Engineer: The target is an immunity protein 35 domain-containing protein from Nocardia, possibly just one domain of it: MDIHAYPTDARTPVDREEAIRIAAEHLPGEIPETDRHIVEFADGFTVFDVRPLHAPSDRPIPVGGSVHVIDKETGAVSFWPTYPSDLIAAQYALMRESGRLIVEANWPDPD

The starting design is an 86-residue minibinder: GYLYFYGLYDVSYEVHEEYQETGKLESFKEFRKKYRKDFREFVEKYAKEQGEELSEKEIDEYTEFAMEYFYNNYKRDLRYYKPDKR

Predicted structure:
């Protein structure tokens, strides 16, 4: 299985401030009633949405959003299913080392 | 275990592995049949952590909404998991 990543205009190496900017400019919109969290690991930043523990809600629990990884060296963004950040960090390193991180030339077409 | 978003990791892992292997996402009907019990257990655990007492009817309703929300969010991003090959 391959990991697909998409190019951004990031200044590299990506630091936390640049990761915040890339998330705001290149990622799909935030899931309503969530806060966006950014967790750094050796090779990048995981970006994911978290529902506040005691947020008021008269609607179902929002689950199933993607977790994104912003690569520190390339600034490219990969899309992951809803996995824990430490699992993504471990899998990301393995896929990069095995040559299975594929940086695409373009983002997929919208729609 | 996992909090809000990670309490369904096993479901996410299975769904994503299957999509990566086959290139197809099962229908919502098939997804619901496979995973309803997992989502119901998740809703029950979440309600307990929130200190809420939910009726059986409320648990069933929230379970359905959680499955729909999860499925639609995952489906939204399919093109990013396996982009078109050129």
């Amino acid at each position: 299985m391959d990991i697909h990543a998409y190019p951004t205009d990031a200044r590299t190496p990506v630091d936390r401030e640049e990761a915040i900017r890339i998330a705001a400019e290149h990622l799909p919109g935030e899931i309503p009633e969530t806060d966006r969290h950014i967790v750094e690991f050796a090779d990048g930043f995981t970006v994911f949405d978290v529902r506040p523990l005691h947020a008021p809600s008269d609607r179902p629990i929002p689950v199933g959003g993607s977790v994104h990884v912003i690569d520190k060296e390339t600034g490219a963004v990969s899309f992951w299913p809803t996995y824990p950040s430490d699992l993504i960090a471990a899998q990301y390193a393995l896929m990069r080392e095995s040559g299975r991180l594929i940086v695409e030339a373009n983002w997929p077409d919208p729609d | 275990g996992y909090l809000y978003f990670y309490g369904l990791y096993d479901v996410s892992y299975e769904v994503h592995e299957e999509y990566q292997e086959t290139g197809k996402l099962e229908s919502f009907k098939e997804f619901r049949k496979k995973y309803r019990k997992d989502f119901r257990e998740f809703v029950e655990k979440y309600a307990k952590e929130q200190g809420e007492e939910l009726s059986e009817k409320e648990i069933d309703e929230y379970t359905e909404f959680a499955m729909e929300y999860f499925y639609n969010n995952y489906k939204r991003d399919l093109r990013y998991y396996k982009p078109d090959k050129r």

How does it sit?

Analyst: Every structure and binding outcome here is computed rather than measured. Binder helix 1 lies against target M1, P81, Y83, P84 and L87, and helix 2 meets target I61 and V63. Helix 3 runs past target G65 and S66 to F79, W80 and W107.

Engineer: Binder Y6, in a loop, rests on target T82, Y83 and P84. Does Y6→W improve predicted binding?

Analyst: No, it is neither better nor worse. The tryptophan finds no lasting contact, suggesting that the tyrosine's packing is dispensable.

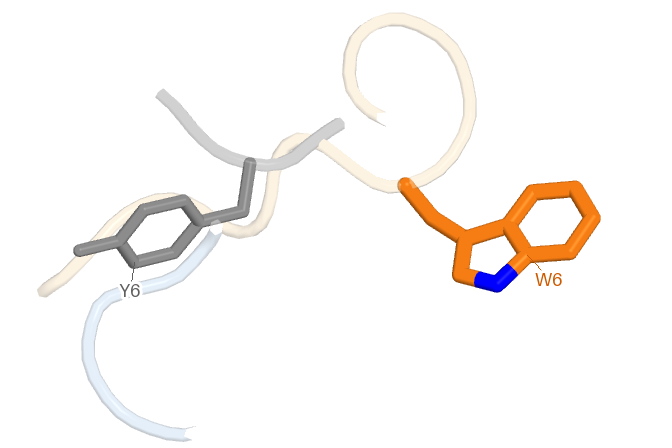
Y6→W is shown with the old side chain gray and the new one orange; target residues, otherwise blue, are too distant to appear. The close-ups each come from a single predicted structure, whose polar contacts are dashed; the description keeps to bonds found in a majority of the models.

Engineer: Binder F5, H16 and Q20 touch target P62, P81 and M1, respectively. Is binding worse or better with F5→L, H16→E and Q20→H?

Analyst: Far worse, by prediction. The leucine only grazes target P62, the glutamate meets target M1 and P81, and the new histidine has no stable partner. Reduced packing or a charge beside nonpolar groups could be responsible.

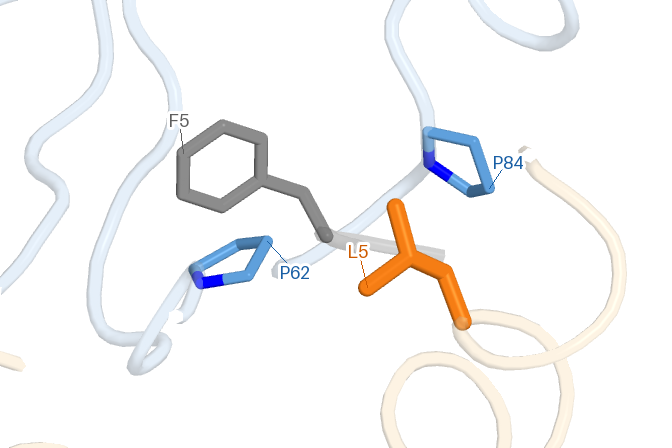
F5→L is shown with target P62 and P84.

Engineer: Binder E21 and F65 lack steady contacts, while R79 leans on target P108. Do E21→M, F65→I and R79→N enhance binding?

Analyst: No, predicted binding is essentially unaltered. The asparagine skims target Y6, P108 and D109, so the long arginine seems unnecessary in this combination.

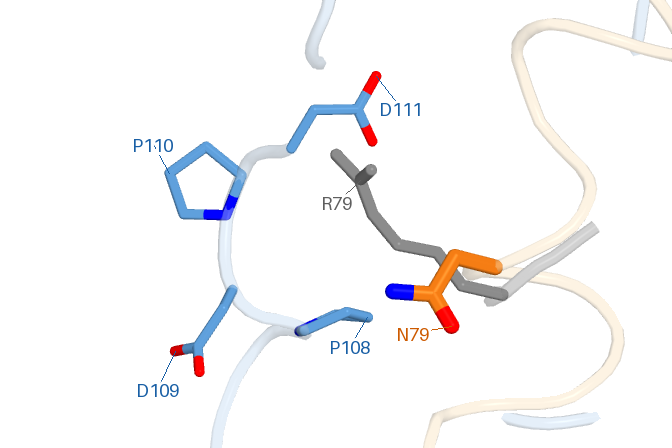
R79→N is shown with target P108 through D111.

Engineer: Binder Y80 nestles against target Y6, F79, W107 and P108, its backbone hydrogen-bonding to that Y6. Should Y80→F go into affinity maturation?

Analyst: Optional; modelled binding seems unaffected, and the starting design remains the current lead. The pose shifts but those contacts persist, suggesting that the ring works without its hydroxyl.

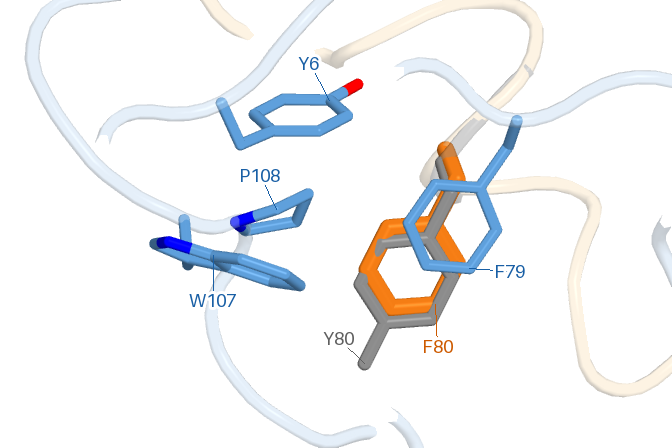
Y80→F is shown with target Y6, F79, W107 and P108.

Engineer: Binder Y13, in helix 1, lies against target Y83. Does Y13→F leave binding intact?

Analyst: No, it impairs predicted binding. The ring still meets target Y83, but helix 2 loses target I61, and binder Y81 loses its hydrogen bond to target S66. The local contacts don't explain why.

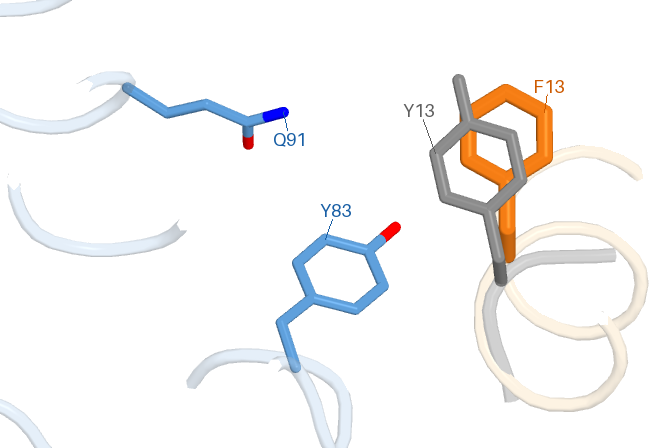
Y13→F is shown with target Y83 and Q91.

Engineer: Binder S12 touches target Y83, and binder R79 touches target P108. Binder Y81 hydrogen-bonds to target S66 and presses on target F79 and W80. Do S12→F, R79→H and Y81→N give better affinity than the current lead has?

Analyst: No, far poorer predicted affinity, with no reliable placement of the binder. Crowding at position 12 or losing the ring at 81 are plausible causes, though neither is isolated.

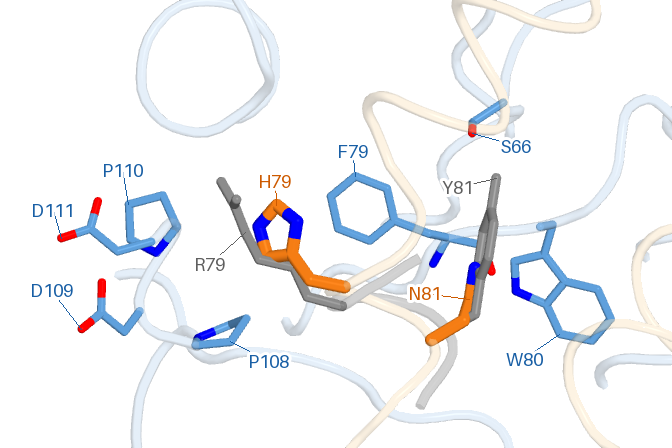
R79→H and Y81→N are shown with target S66, F79, W80 and P108 through D111.

Engineer: Returning to binder Y13 against target Y83, is Y13→M an improvement?

Analyst: No, a predicted regression. Methionine hardly reaches that target ring. Since phenylalanine also falls short, hydrophobicity alone seems insufficient to replace this tyrosine.

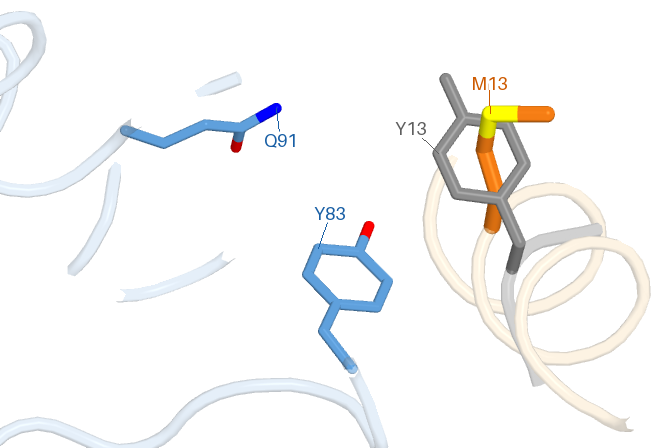
Y13→M is shown with target Y83 and Q91.

Engineer: Is binding worse or better with Y80→K, replacing the ring that meets target Y6, F79, W107 and P108?

Analyst: Far worse in the prediction, and no dependable pose emerges. A flexible, charged lysine probably suits this aromatic patch much less than a flat ring does.

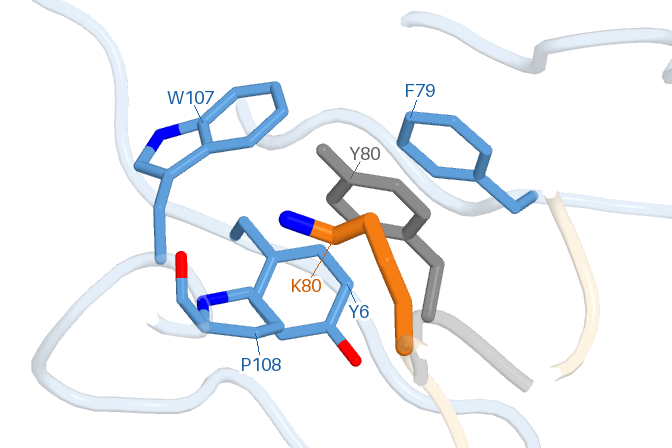
Y80→K is overlaid on the earlier pose with target Y6, F79, W107 and P108.

Engineer: Binder F5 contacts target P62, binder R79 target P108, and binder P83 target H4 and E104. Do F5→L, R79→D and P83→E enhance binding?

Analyst: No, they reduce predicted binding. The leucine moves to target P84, and the aspartate brushes target Y6 and P108. The glutamate meets target M1 and hydrogen-bonds to the backbone of target D2, but sits near that residue's negative charge. Repulsion may contribute.

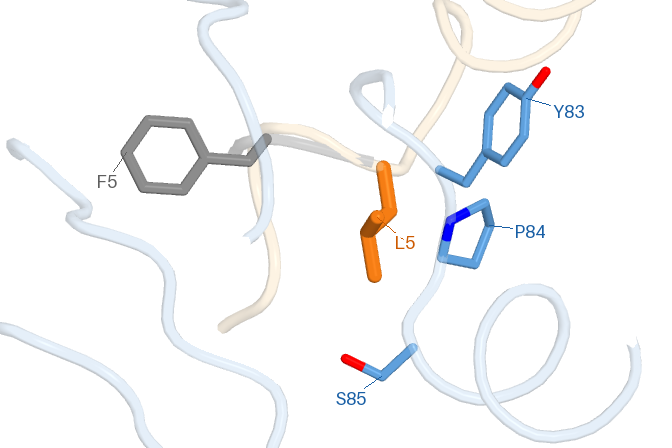
F5→L is shown with target Y83, P84 and S85.

Engineer: Binder E52 sits in a loop without a regular target partner. Should E52→L go into affinity maturation?

Analyst: Yes; it seems to boost modelled binding, and this variant becomes the current lead. Leucine only grazes target S57, but the pose shifts: binder Y62 gains target I61, while binder P83 leaves target E104. The benefit may come from that repositioning.

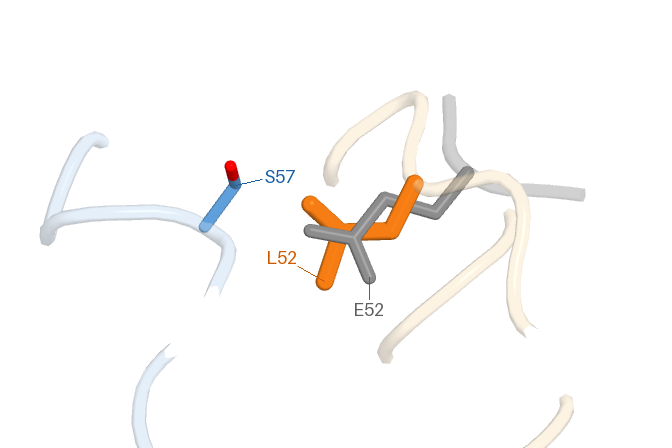
E52→L is shown with target S57.

Engineer: In helix 3, binder F65 now covers target P60 and I61, and binder N73 touches target G65. Binder D77 hydrogen-bonds to target S66 and contacts target F79. Do F65→S, N73→G and D77→L leave binding intact?

Analyst: No, they severely impair predicted binding. The serine and glycine make only glancing contacts. The leucine packs against target S66 and F79 through P81, but its side chain cannot hydrogen-bond, and binder Y81 also loses its bond to that serine. Those losses may matter, and glycine may loosen the helix.

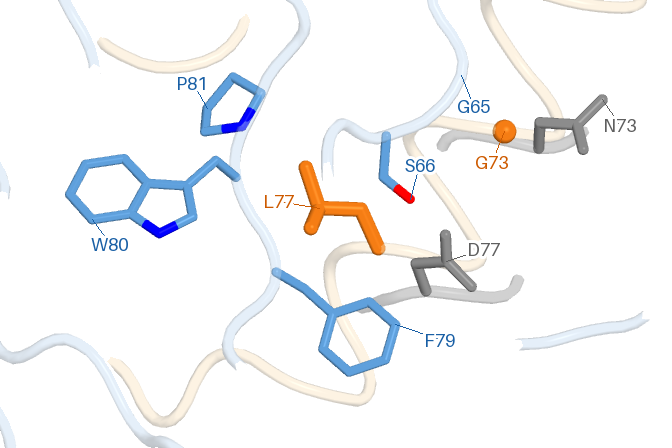
D77→L and N73→G are shown with target G65, S66 and F79 through P81.

Engineer: Binder Y81 bonds to target S66 and rests on target F79 and W80. Does Y81→M alone give better affinity than the current lead has?

Analyst: No, much poorer computed affinity. Methionine keeps both aromatic neighbours but loses the hydrogen bond, and the binder shifts, shedding contacts with target V63, G65 and P108. Tyrosine's rigid ring and hydroxyl probably help position helix 3.

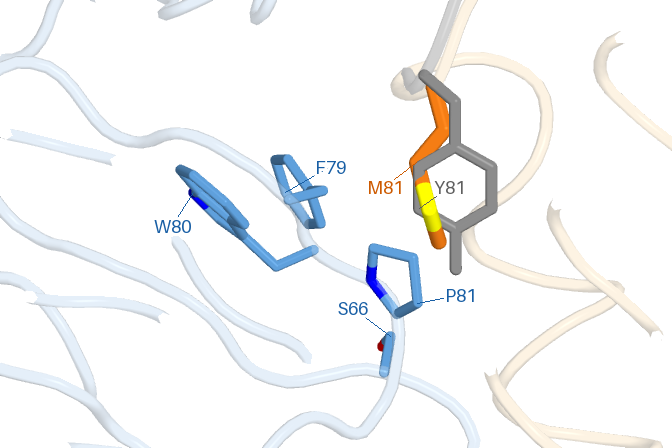
Y81→M is shown with target S66, F79, W80 and P81.

Engineer: Binder Q20 touches target M1, and binder F65 target P60 and I61. Binder R79 now engages target P108, the backbone of target D109 and, through a salt bridge, target D111. Do Q20→M, F65→E and R79→K represent an improvement?

Analyst: Yes, a predicted improvement, and all three join the current lead. In a shifted pose, the methionine retains target M1, and the lysine keeps arginine's contacts except the salt bridge. The glutamate forms a salt bridge with target R51, touches target L53 and hydrogen-bonds to the backbone of target A55. That polar pairing is a plausible explanation, but no variant isolates it.

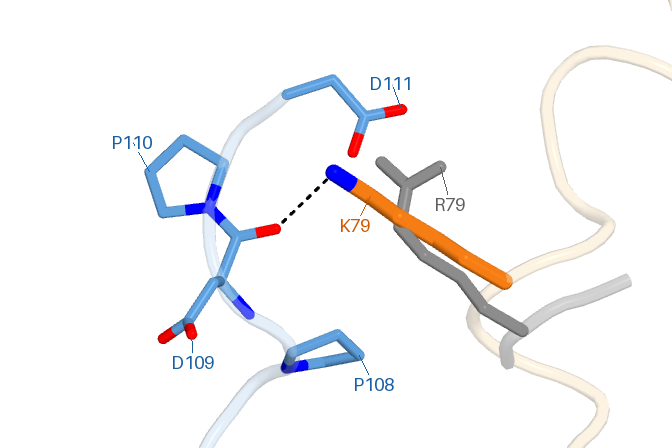
R79→K is shown with target P108 through D111.

Engineer: Binder H16 contacts target M1 and P81, binder E65 holds target R51, L53 and A55, and binder Y80 occupies its aromatic patch. Is binding worse or better with H16→M, E65→T and Y80→V?

Analyst: Predicted to be far worse, with no trustworthy pose. Removing a salt bridge and a large ring together may leave helix 3 poorly anchored.

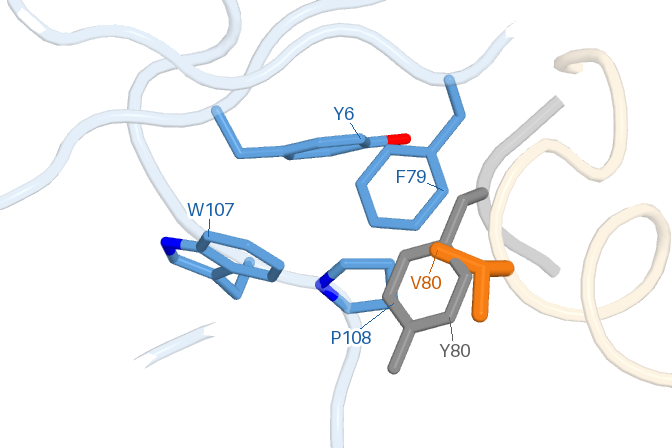
Y80→V is overlaid on the earlier pose with target Y6, F79, W107 and P108.

Engineer: Binder S12 now sits against target T82 and Y83, hydrogen-bonding to the threonine's backbone. Does S12→A enhance binding?

Analyst: No, it reduces expected binding. Alanine keeps the packing but loses the bond, and binder N73 loses its hydrogen bonds to target S66. The small hydroxyl apparently helps seat the binder.

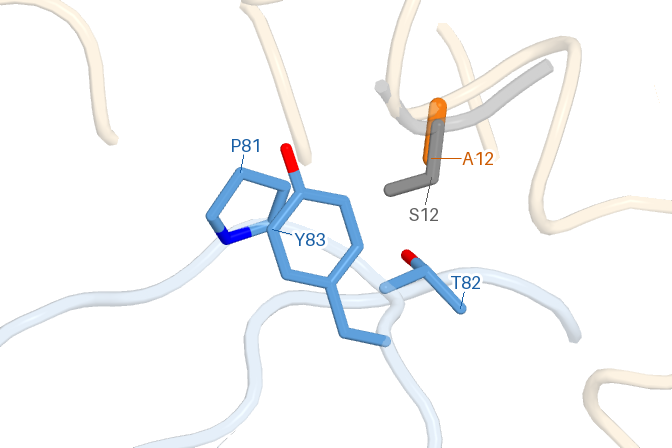
S12→A is shown with target P81, T82 and Y83.

Engineer: Binder Y2 touches target P84 and D86, binder H16 target M1 and P81, and binder Y80 target Y6, F79, W107 and P108. Should Y2→G, H16→L and Y80→I go into affinity maturation?

Analyst: No; they seem to undermine predicted binding. The leucine adds target F79 and W80, but the glycine holds nothing steadily, and the isoleucine reaches only target P28 and W107. Losing both rings may outweigh the added packing.

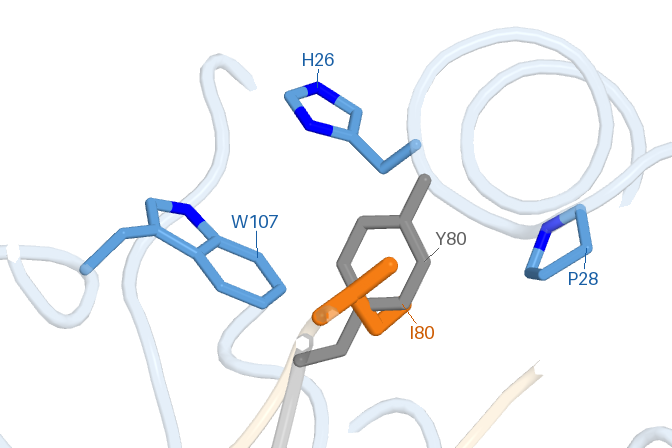
Y80→I is shown with target H26, P28 and W107.

Engineer: Which design is best overall?

Analyst: The one carrying the mutations Q20→M, E52→L, F65→E and R79→K, predicted to bind far better than the start, with a confidently modelled interface: GYLYFYGLYDVSYEVHEEYMETGKLESFKEFRKKYRKDFREFVEKYAKEQGLELSEKEIDEYTEEAMEYFYNNYKRDLKYYKPDKR

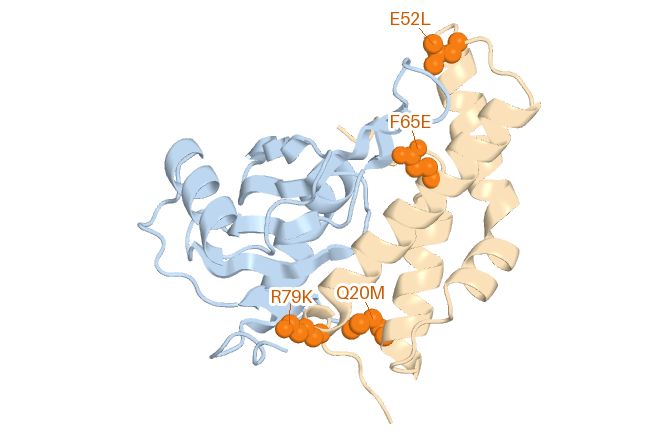
The final complex has the target pale blue, the binder pale orange and the changed side chains as orange spheres.

Engineer: What does this target want from a binder?

Analyst: The predictions favor tyrosine or phenylalanine at binder position 80, against target Y6, F79 and W107, and tyrosine at 81, against target F79 and W80. In helix 1 they favor serine at 12 to bond with the backbone of target T82, and tyrosine at 13 beside target Y83. Leucine is preferred to glutamate at binder position 52.

Less certainly, because the evidence comes from combined mutations, they favor binder E65 opposite target R51, polar binder N73 and D77 near target S66 and H68, and binder rings Y2 and F5 around target P84. Binder positions 6 and 79 look more tolerant. The predictions discourage putting lysine into the aromatic patch, trading the binder's rings at 13, 80 or 81 for aliphatic chains, and removing its hydroxyls at 12 or 13.